User: An aspartate sits in a loop between the helices of this site on the target, a DUF3106 domain-containing protein from Craterilacuibacter. The binder is a nanobody, numbered sequentially along its chain.

The target sequence is MTRRLLLCICLYALQASAGTPASPDWNELAEHERQLLAPLARDWNRYSAPKKQDMLALVPDGVTLPPAKRARLQSKLKRWAELTPAQRQLARQNWRKLQAMSPAQQQYWRQQHTPGSLAPR

The starting nanobody is QVQLVESGGGLVQAGGSLRLSCAASGFQAGDYNTWWYRQAPGKEREWVAAIIPPIFFIWYADSVKGRFTISRDNAKNTVYLQMNSLKPEDTAVYYCNVHGAGSSGGVAKYWGQGTQVTVSA

Modelled complex:
């Protein structure tokens, strides 16, 4: 009897999360966060808590970027938000594989997989 | 319990090199984002370099581009900043800043204590 009630209460408590602002609304974000996440402003309040957390982990603390660098980061954040959870997980796995290579191996891999390319961004 | 320890600073002549380390303890390997900042006396803190694995974003401030290289050793849970062709203008306290998943499901942000770099003319 009490175990099933505790599981239901735990699910509600998990949504309310102990002391973590895990799902801040747009207006609860810091101004520098809103500047970098601005391309997502319209959709932000509909994002799940895990998606908001994933996006916020990518935002640098408290410095003003020059406009061109801000736009570049905004573009990367927007593309990341457009991926599915499975696509984001795959991107993380691929990055870990690449970072396990030596610099020479990384350069060789890029040359074999990106014809005529300069350095990747 | 998460800690960041910066090391590798010191006094060096202009044109010399240093390698800074940001060693994390208490993290799970591989899934955190790292920024290097620096602050000279009387100046605002500036963003110097970043490695943001999920979005394949590696970035450098224009003042250090071509001279500094950020890298990560996942096995040691350590991020490096290789600083070559150092100039007196690079004199500052250097800080690492890490964002990752919090223990309660939010975004955890950590700062190291800082390491002094002094470049003599």
């Amino acid at each position: 009897m009490t175990r099933r009630l505790l599981l239901c209460i735990c699910l509600y408590a998990l949504q309310a999360s102990a002391g973590t602002p895990a799902s801040p609304d747009w207006n609860e974000l810091a101004e520098h966060e809103r500047q970098l996440l601005a391309p997502l402003a319209r959709d932000w309040n509909r994002y799940s808590a895990p998606k908001k957390q994933d996006m916020l982990a990518l935002v640098p603390d408290g410095v003003t970027l020059p406009p061109a660098k801000r736009a570049r980061l905004q573009s990367k954040l927007k593309r990341w938000a457009e991926l599915t959870p499975a696509q984001r997980q795959l991107a993380r796995q691929n990055w870990r594989k690449l970072q396990a290579m030596s610099p020479a191996q990384q350069q060789y891999w890029r040359q074999q997989h990106t014809p005529g390319s300069l350095a990747p961004r | 319990q998460v800690q960041l320890v910066e090391s590798g600073g010191g006094l060096v002549q202009a044109g010399g090199s240093l390698r800074l380390s940001c060693a994390a303890s208490g993290f799970q390997a591989g899934d955190y984002n790292t920024w290097w900042y620096r602050q000279a006396p009387g100046k605002e803190r500036e963003w110097v370099a970043a490695i943001i694995p999920p979005i394949f974003f590696i970035w450098y401030a224009d003042s250090v581009k071509g001279r500094f290289t950020i890298s990560r050793d996942n096995a040691k849970n350590t991020v490096y900043l290789q600083m070559n062709s150092l100039k007196p203008e690079d004199t500052a306290v250097y800080y690492c800043n890490v964002h990752g998943a919090g223990s309660s499901g939010g975004v955890a942000k950590y700062w190291g204590q800082g390491t002094q770099v002094t470049v003599s003319a």

How does it sit on the target?

Model: All structures and outcomes here come from computation, not measurement. The nanobody's CDR2 lies against target helices bearing Arg72, Lys76, Trp80 and Trp95, while CDR3 and nearby framework residues meet the stretch around that aspartate, Asp61. Each step changes the incumbent, meaning the best design so far, and is compared with it.

User: What does Phe56Gly do in CDR2?

Model: It ranks about level. The binder's Phe56 rests against target Asn94 and Trp95, whereas glycine only grazes Lys76, Trp95 and Pro120. Binder Trp35 also loses target Leu58. The ring seems dispensable in this pose, but removing it gains nothing, so the start remains the incumbent.

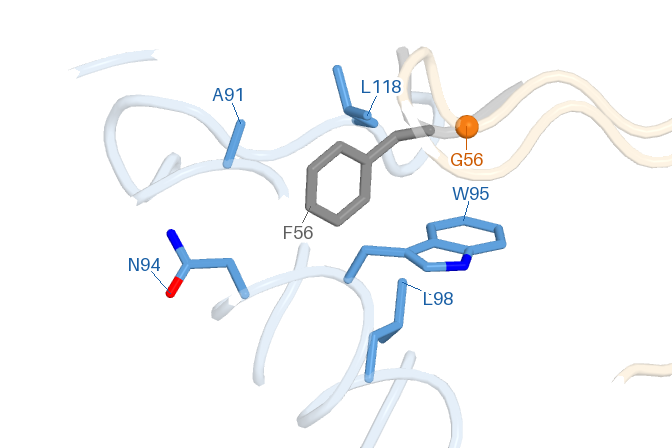
Phe56Gly near target Asn94 and Trp95, with the old side chain gray, the new one orange and target residues blue. In every panel, a dashed line is a polar contact in that particular model; the description keeps to bonds found in a majority of the models.

User: And Ser104His, in CDR3?

Model: The change is computed to be neutral and is not kept. Neither serine nor histidine makes lasting contact with the target, which probably explains the indifference.

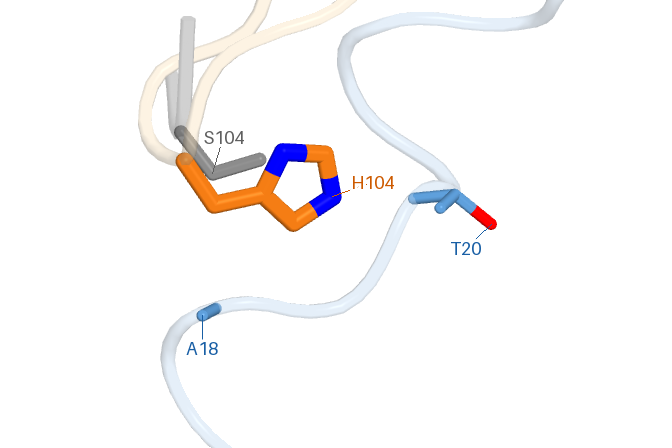
Ser104His with target Ala18 and Thr20.

User: What about Asp31Ser in CDR1?

Model: The ranking hardly moves, and the incumbent stays. Binder Asp31 forms a salt bridge with target Arg96, while serine holds on to nothing. That charge pair apparently contributes little, as is common when water competes for both partners.

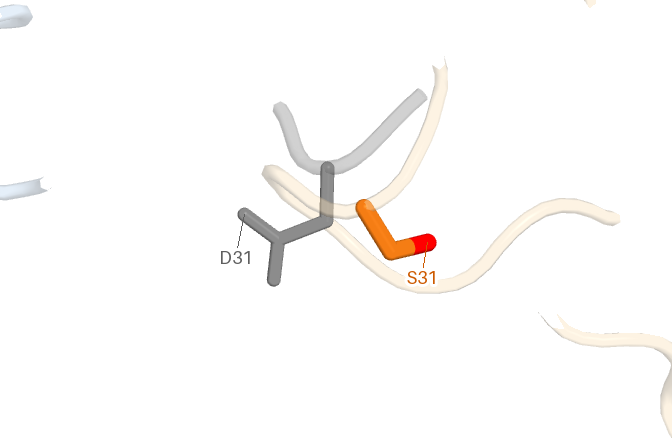
Asp31Ser, with the old binder laid onto the new pose and no target residue near enough to draw.

User: How does Ile58His fare in CDR2?

Model: It is about as likely to bind, by the model, and is set aside. Both side chains merely brush target Arg72. The backbone of binder Tyr60 gains a hydrogen bond to target Lys69, without evident benefit.

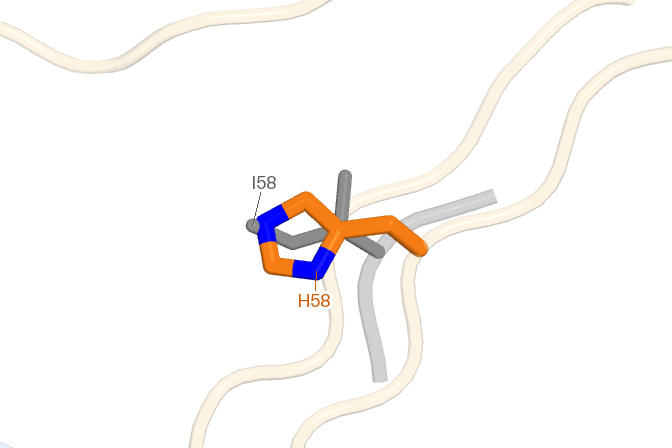
Ile58His, with no target residue close enough to show.

User: What comes of Asn33Gly in CDR1?

Model: It ranks alongside the incumbent, which stands. Binder Asn33 hydrogen-bonds to the backbone of target Ala57. Glycine gives that up, and binder Pro54 loses target Leu58, so neither contact looks essential here.

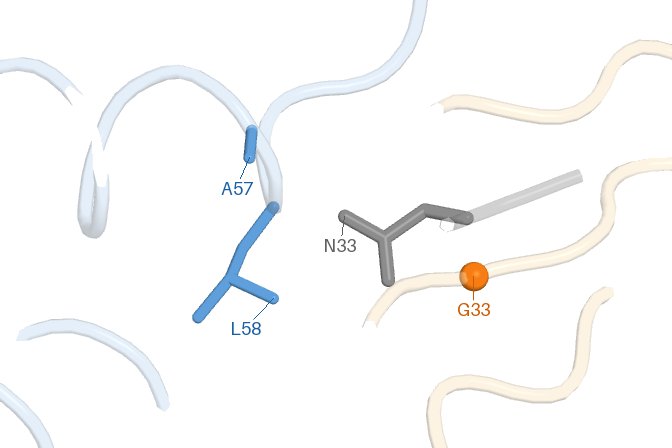
Asn33Gly beside target Ala57 and Leu58.

User: What happens with Asp31Asn?

Model: This is computed to be neutral and is not adopted. The uncharged amide trades the salt bridge with target Arg96 for glancing contact with Arg92 and Arg96. Together with the serine result, this suggests that position 31 needs no charge.

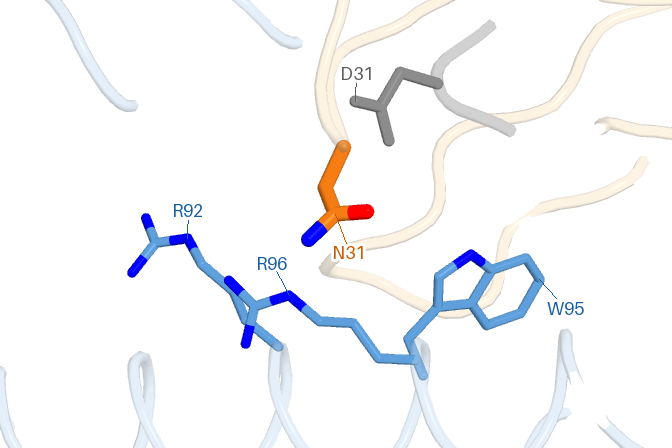
Asp31Asn with target Arg92, Trp95 and Arg96.

User: And Asn97Arg, at the base of CDR3?

Model: It ranks much the same, leaving the incumbent in place. Binder Asn97 only skims target Asp61, and arginine forms a salt bridge with it. Binder Lys109 already pairs with that aspartate, so another positive charge may add little.

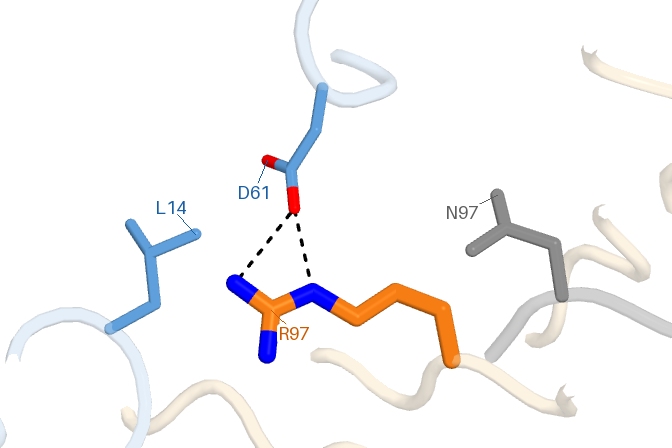
Asn97Arg with target Leu14 and Asp61.

User: What does Ala101Val do in CDR3?

Model: It ranks higher and becomes the incumbent. Alanine has no persistent contact, while the larger valine lightly meets target Gln53, Asp54 and Ala57. Binder Trp35 and Pro54 both lose target Leu58. Valine may fill space beside the helix or steady the loop, but such faint contacts do not really explain the gain.

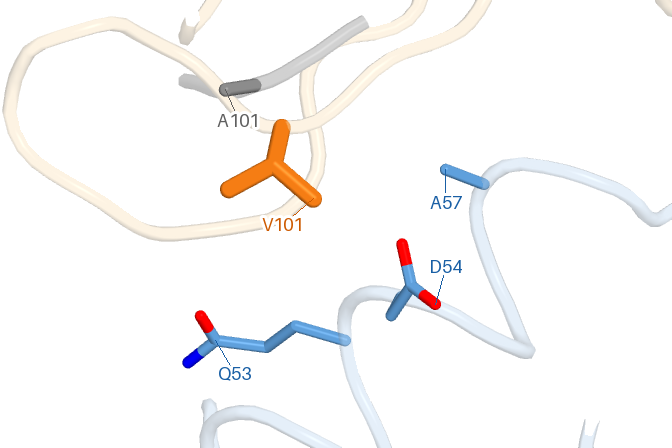
Ala101Val beside target Gln53, Asp54 and Ala57.

User: What about Phe57Asp in CDR2?

Model: The change is computed to be favorable and is carried forward with Val101. Binder Phe57 lies against target Leu73 and Lys76, whereas aspartate forms a salt bridge with Arg72. An acid plausibly suits this face, which is rich in lysine and arginine.

The nanobody also resettles. Its Asn97 and Trp111 gain hydrogen bonds to target Asp61, and its Arg45 meets Val63, while its Tyr37 loses a hydrogen bond to the Asp61 backbone. The benefit may therefore owe as much to the new seating as to the charge pair.

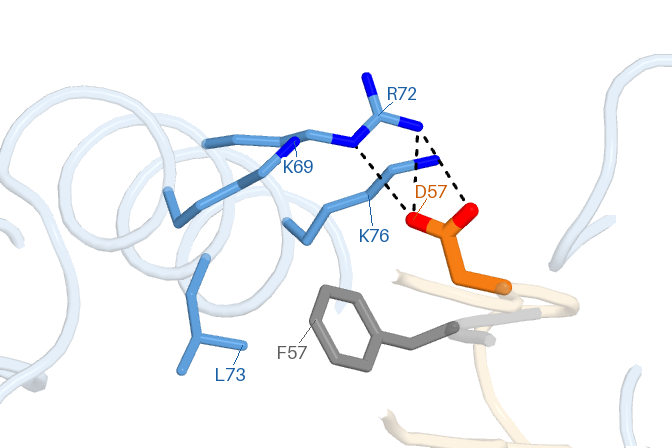
Phe57Asp among target Lys69, Arg72, Leu73 and Lys76.

User: How does Trp59Gln fare in CDR2?

Model: It is no more or less likely to bind, by the model, so tryptophan stays. The binder's Trp59 spans target Lys69, Arg72 and Leu73, and glutamine retains only Arg72. Binder Trp35 picks up Leu73 and Asp57 meets Lys76, while Asn97 and Lys109 lose their hydrogen bond and salt bridge, respectively, to target Asp61. The gains and losses may cancel.

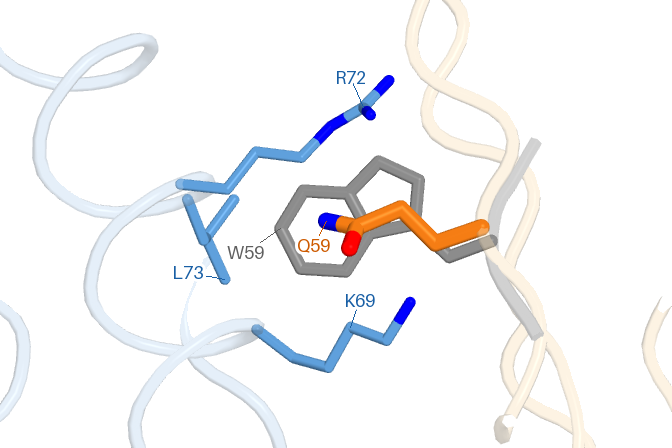
Trp59Gln with target Lys69, Arg72 and Leu73.

User: What about Phe56Thr together with Tyr110Leu in CDR3?

Model: The pair ranks lower and is dropped. Threonine keeps the contact Phe56 has with target Trp95 and adds Trp80, while binder position 110 stays off the target with either side chain. The binder moves, and although its His99 gains target Ala57, its Arg45 loses Val63, Asn97 loses its hydrogen bond to Asp61, and Lys109 loses one to the Leu56 backbone.

That loosening may be the cost. Neither change can be blamed alone, especially as glycine is tolerated at position 56 in the starting design.

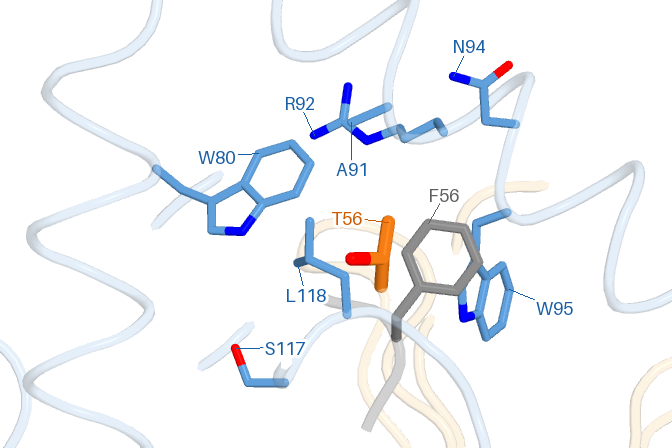
Phe56Thr near target Trp80, Asn94 and Trp95.

User: And Ile55Arg in CDR2 with Gly100Glu in CDR3?

Model: This design is far less likely to bind, by the model, and the incumbent holds. Binder Ile55 nestles against target Lys76 and Trp80. Arginine keeps Trp80 and hydrogen-bonds to the Lys76 backbone, but brings its positive charge close to target Arg79. Binder Gly100 grazes target Ala57, and glutamate finds no partner.

The binder again moves, losing the same Arg45, Asn97 and Lys109 contacts, though its Tyr37 regains the Asp61 backbone and His99 meets Ala57. Repulsion is a plausible cause, but so is losing glycine's flexibility, and this step cannot separate them.

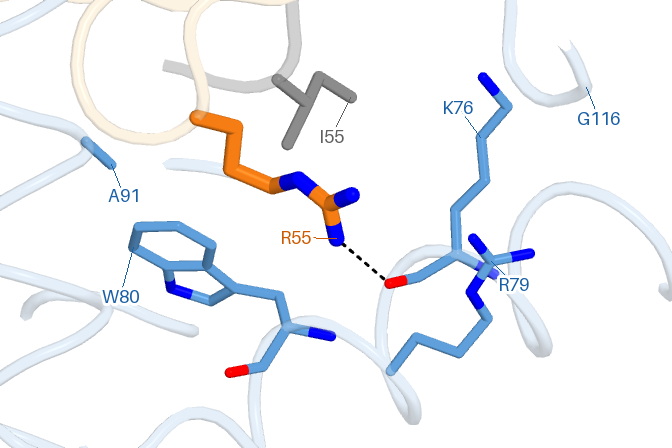
Ile55Arg with target Lys76, Arg79 and Trp80.

User: What comes of Ile58Leu with Lys109Arg in CDR3?

Model: Together they are computed to be favorable, and both enter the incumbent. Binder Ile58 has no stable contact by now, whereas leucine leans on target Arg110. Binder Arg109 preserves lysine's hydrogen bonds to the backbone of target Leu56 and Val59 and its salt bridge with Asp61, and also lies snugly against that aspartate.

Elsewhere, binder Pro54 gains target Ala91, Asp57 gains Arg110, and His99 exchanges Pro60 for Leu58. Arginine's broad, flat tip may fit the loop better while leucine extends the contact surface, but the credit belongs to the pair.

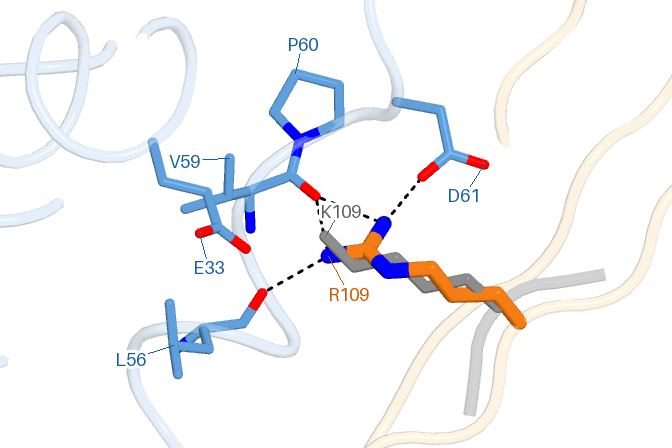
Lys109Arg with target Leu56, Val59, Pro60 and Asp61.

User: What does Ile51Trp do in CDR2?

Model: It ranks lower, so isoleucine is retained. Binder Ile51 sits against target Trp95, and tryptophan reaches both Trp95 and Gln99. However, binder Pro54 loses target Ala91, and Phe56, which now lies along Arg72 and Lys76, loses both. Binder Trp35 gains Leu65 and Trp47 gains Val63 and Pro66, evidently without compensating. The bulky ring probably disturbs how CDR2 fits between the helices.

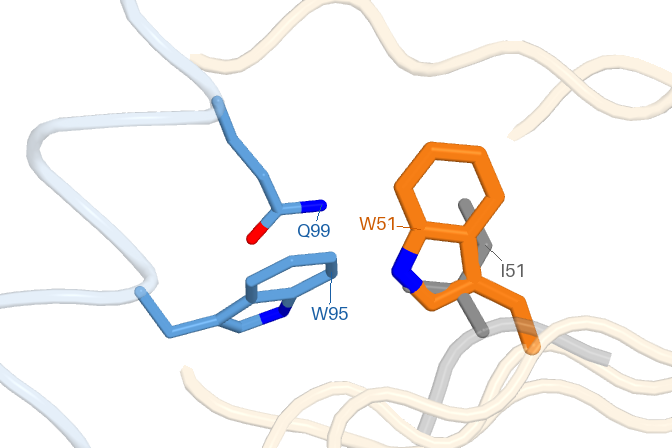
Ile51Trp beside target Trp95 and Gln99.

User: And Asn97Glu?

Model: It is computed to be unfavorable and is not kept. Binder Asn97 hydrogen-bonds to target Asp61. Glutamate touches Pro60 and Asp61 and bonds to the latter's backbone, but sets one negative charge beside another, and binder Arg109 loses its salt bridge to Asp61.

New contacts from binder Trp35 to Val63 and Leu73, and a salt bridge from Asp31 to Arg92, do not make up for it. Repulsion is the likely reason, consistent with arginine being tolerated here in the starting design.

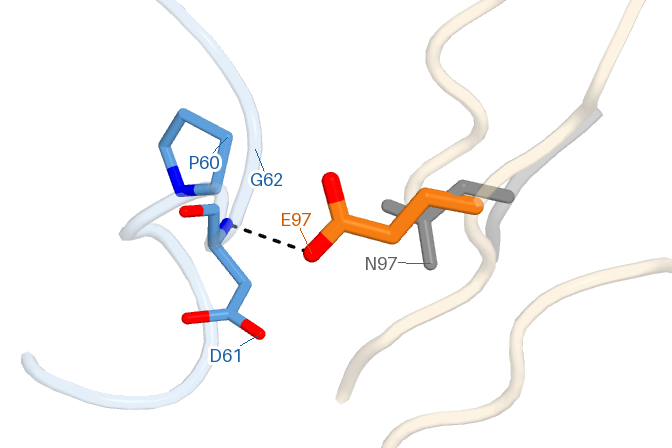
Asn97Glu with target Pro60, Asp61 and Gly62.

User: Which design comes out best overall?

Model: The one carrying Phe57Asp, Ile58Leu, Ala101Val and Lys109Arg. It ranks far higher than the start, and its interface is predicted with confidence.

Its sequence is QVQLVESGGGLVQAGGSLRLSCAASGFQAGDYNTWWYRQAPGKEREWVAAIIPPIFDLWYADSVKGRFTISRDNAKNTVYLQMNSLKPEDTAVYYCNVHGVGSSGGVARYWGQGTQVTVSA

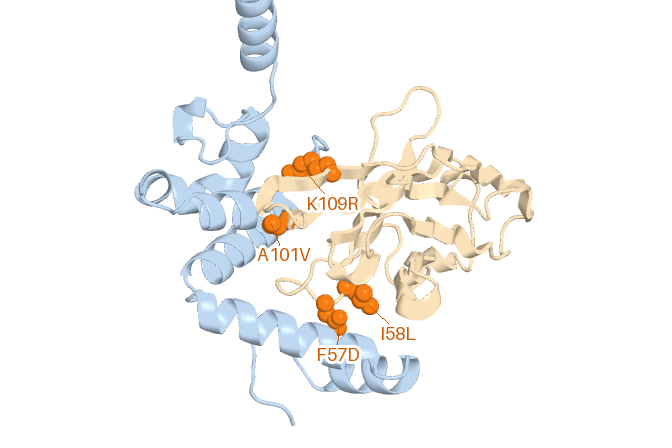
The whole final complex, with the target pale blue, the binder pale orange and the side chains that differ from the start as orange spheres.

User: What does this target want from a binder?

Model: Around target Asp61, the predictions favor hydrogen-bond donors and a positive charge: binder Asn97, Trp111 and Arg109, with Arg109 and His99 also bonding to the nearby target backbone. Valine is preferred to alanine at binder position 101, and Val107 covers target Gln53, Leu56 and Ala57.

On the helices, they favor compact nonpolar side chains, with binder Ile51 and Pro53 against target Trp95, and Pro54 and Ile55 against Trp80. Binder Phe56 and Trp59 cover the face around Leu73, though each tolerates a smaller replacement in an earlier design. An acid is favored at binder position 57, which ends up paired with target Arg110, with binder Leu58 alongside. Binder positions 31, 33 and 104 appear permissive.

The predictions argue against an acid at binder position 97, a bulky ring at 51, and arginine at 55 combined with glutamate at 100. Added contacts do not seem to pay when they bring like charges together or unseat their neighbors.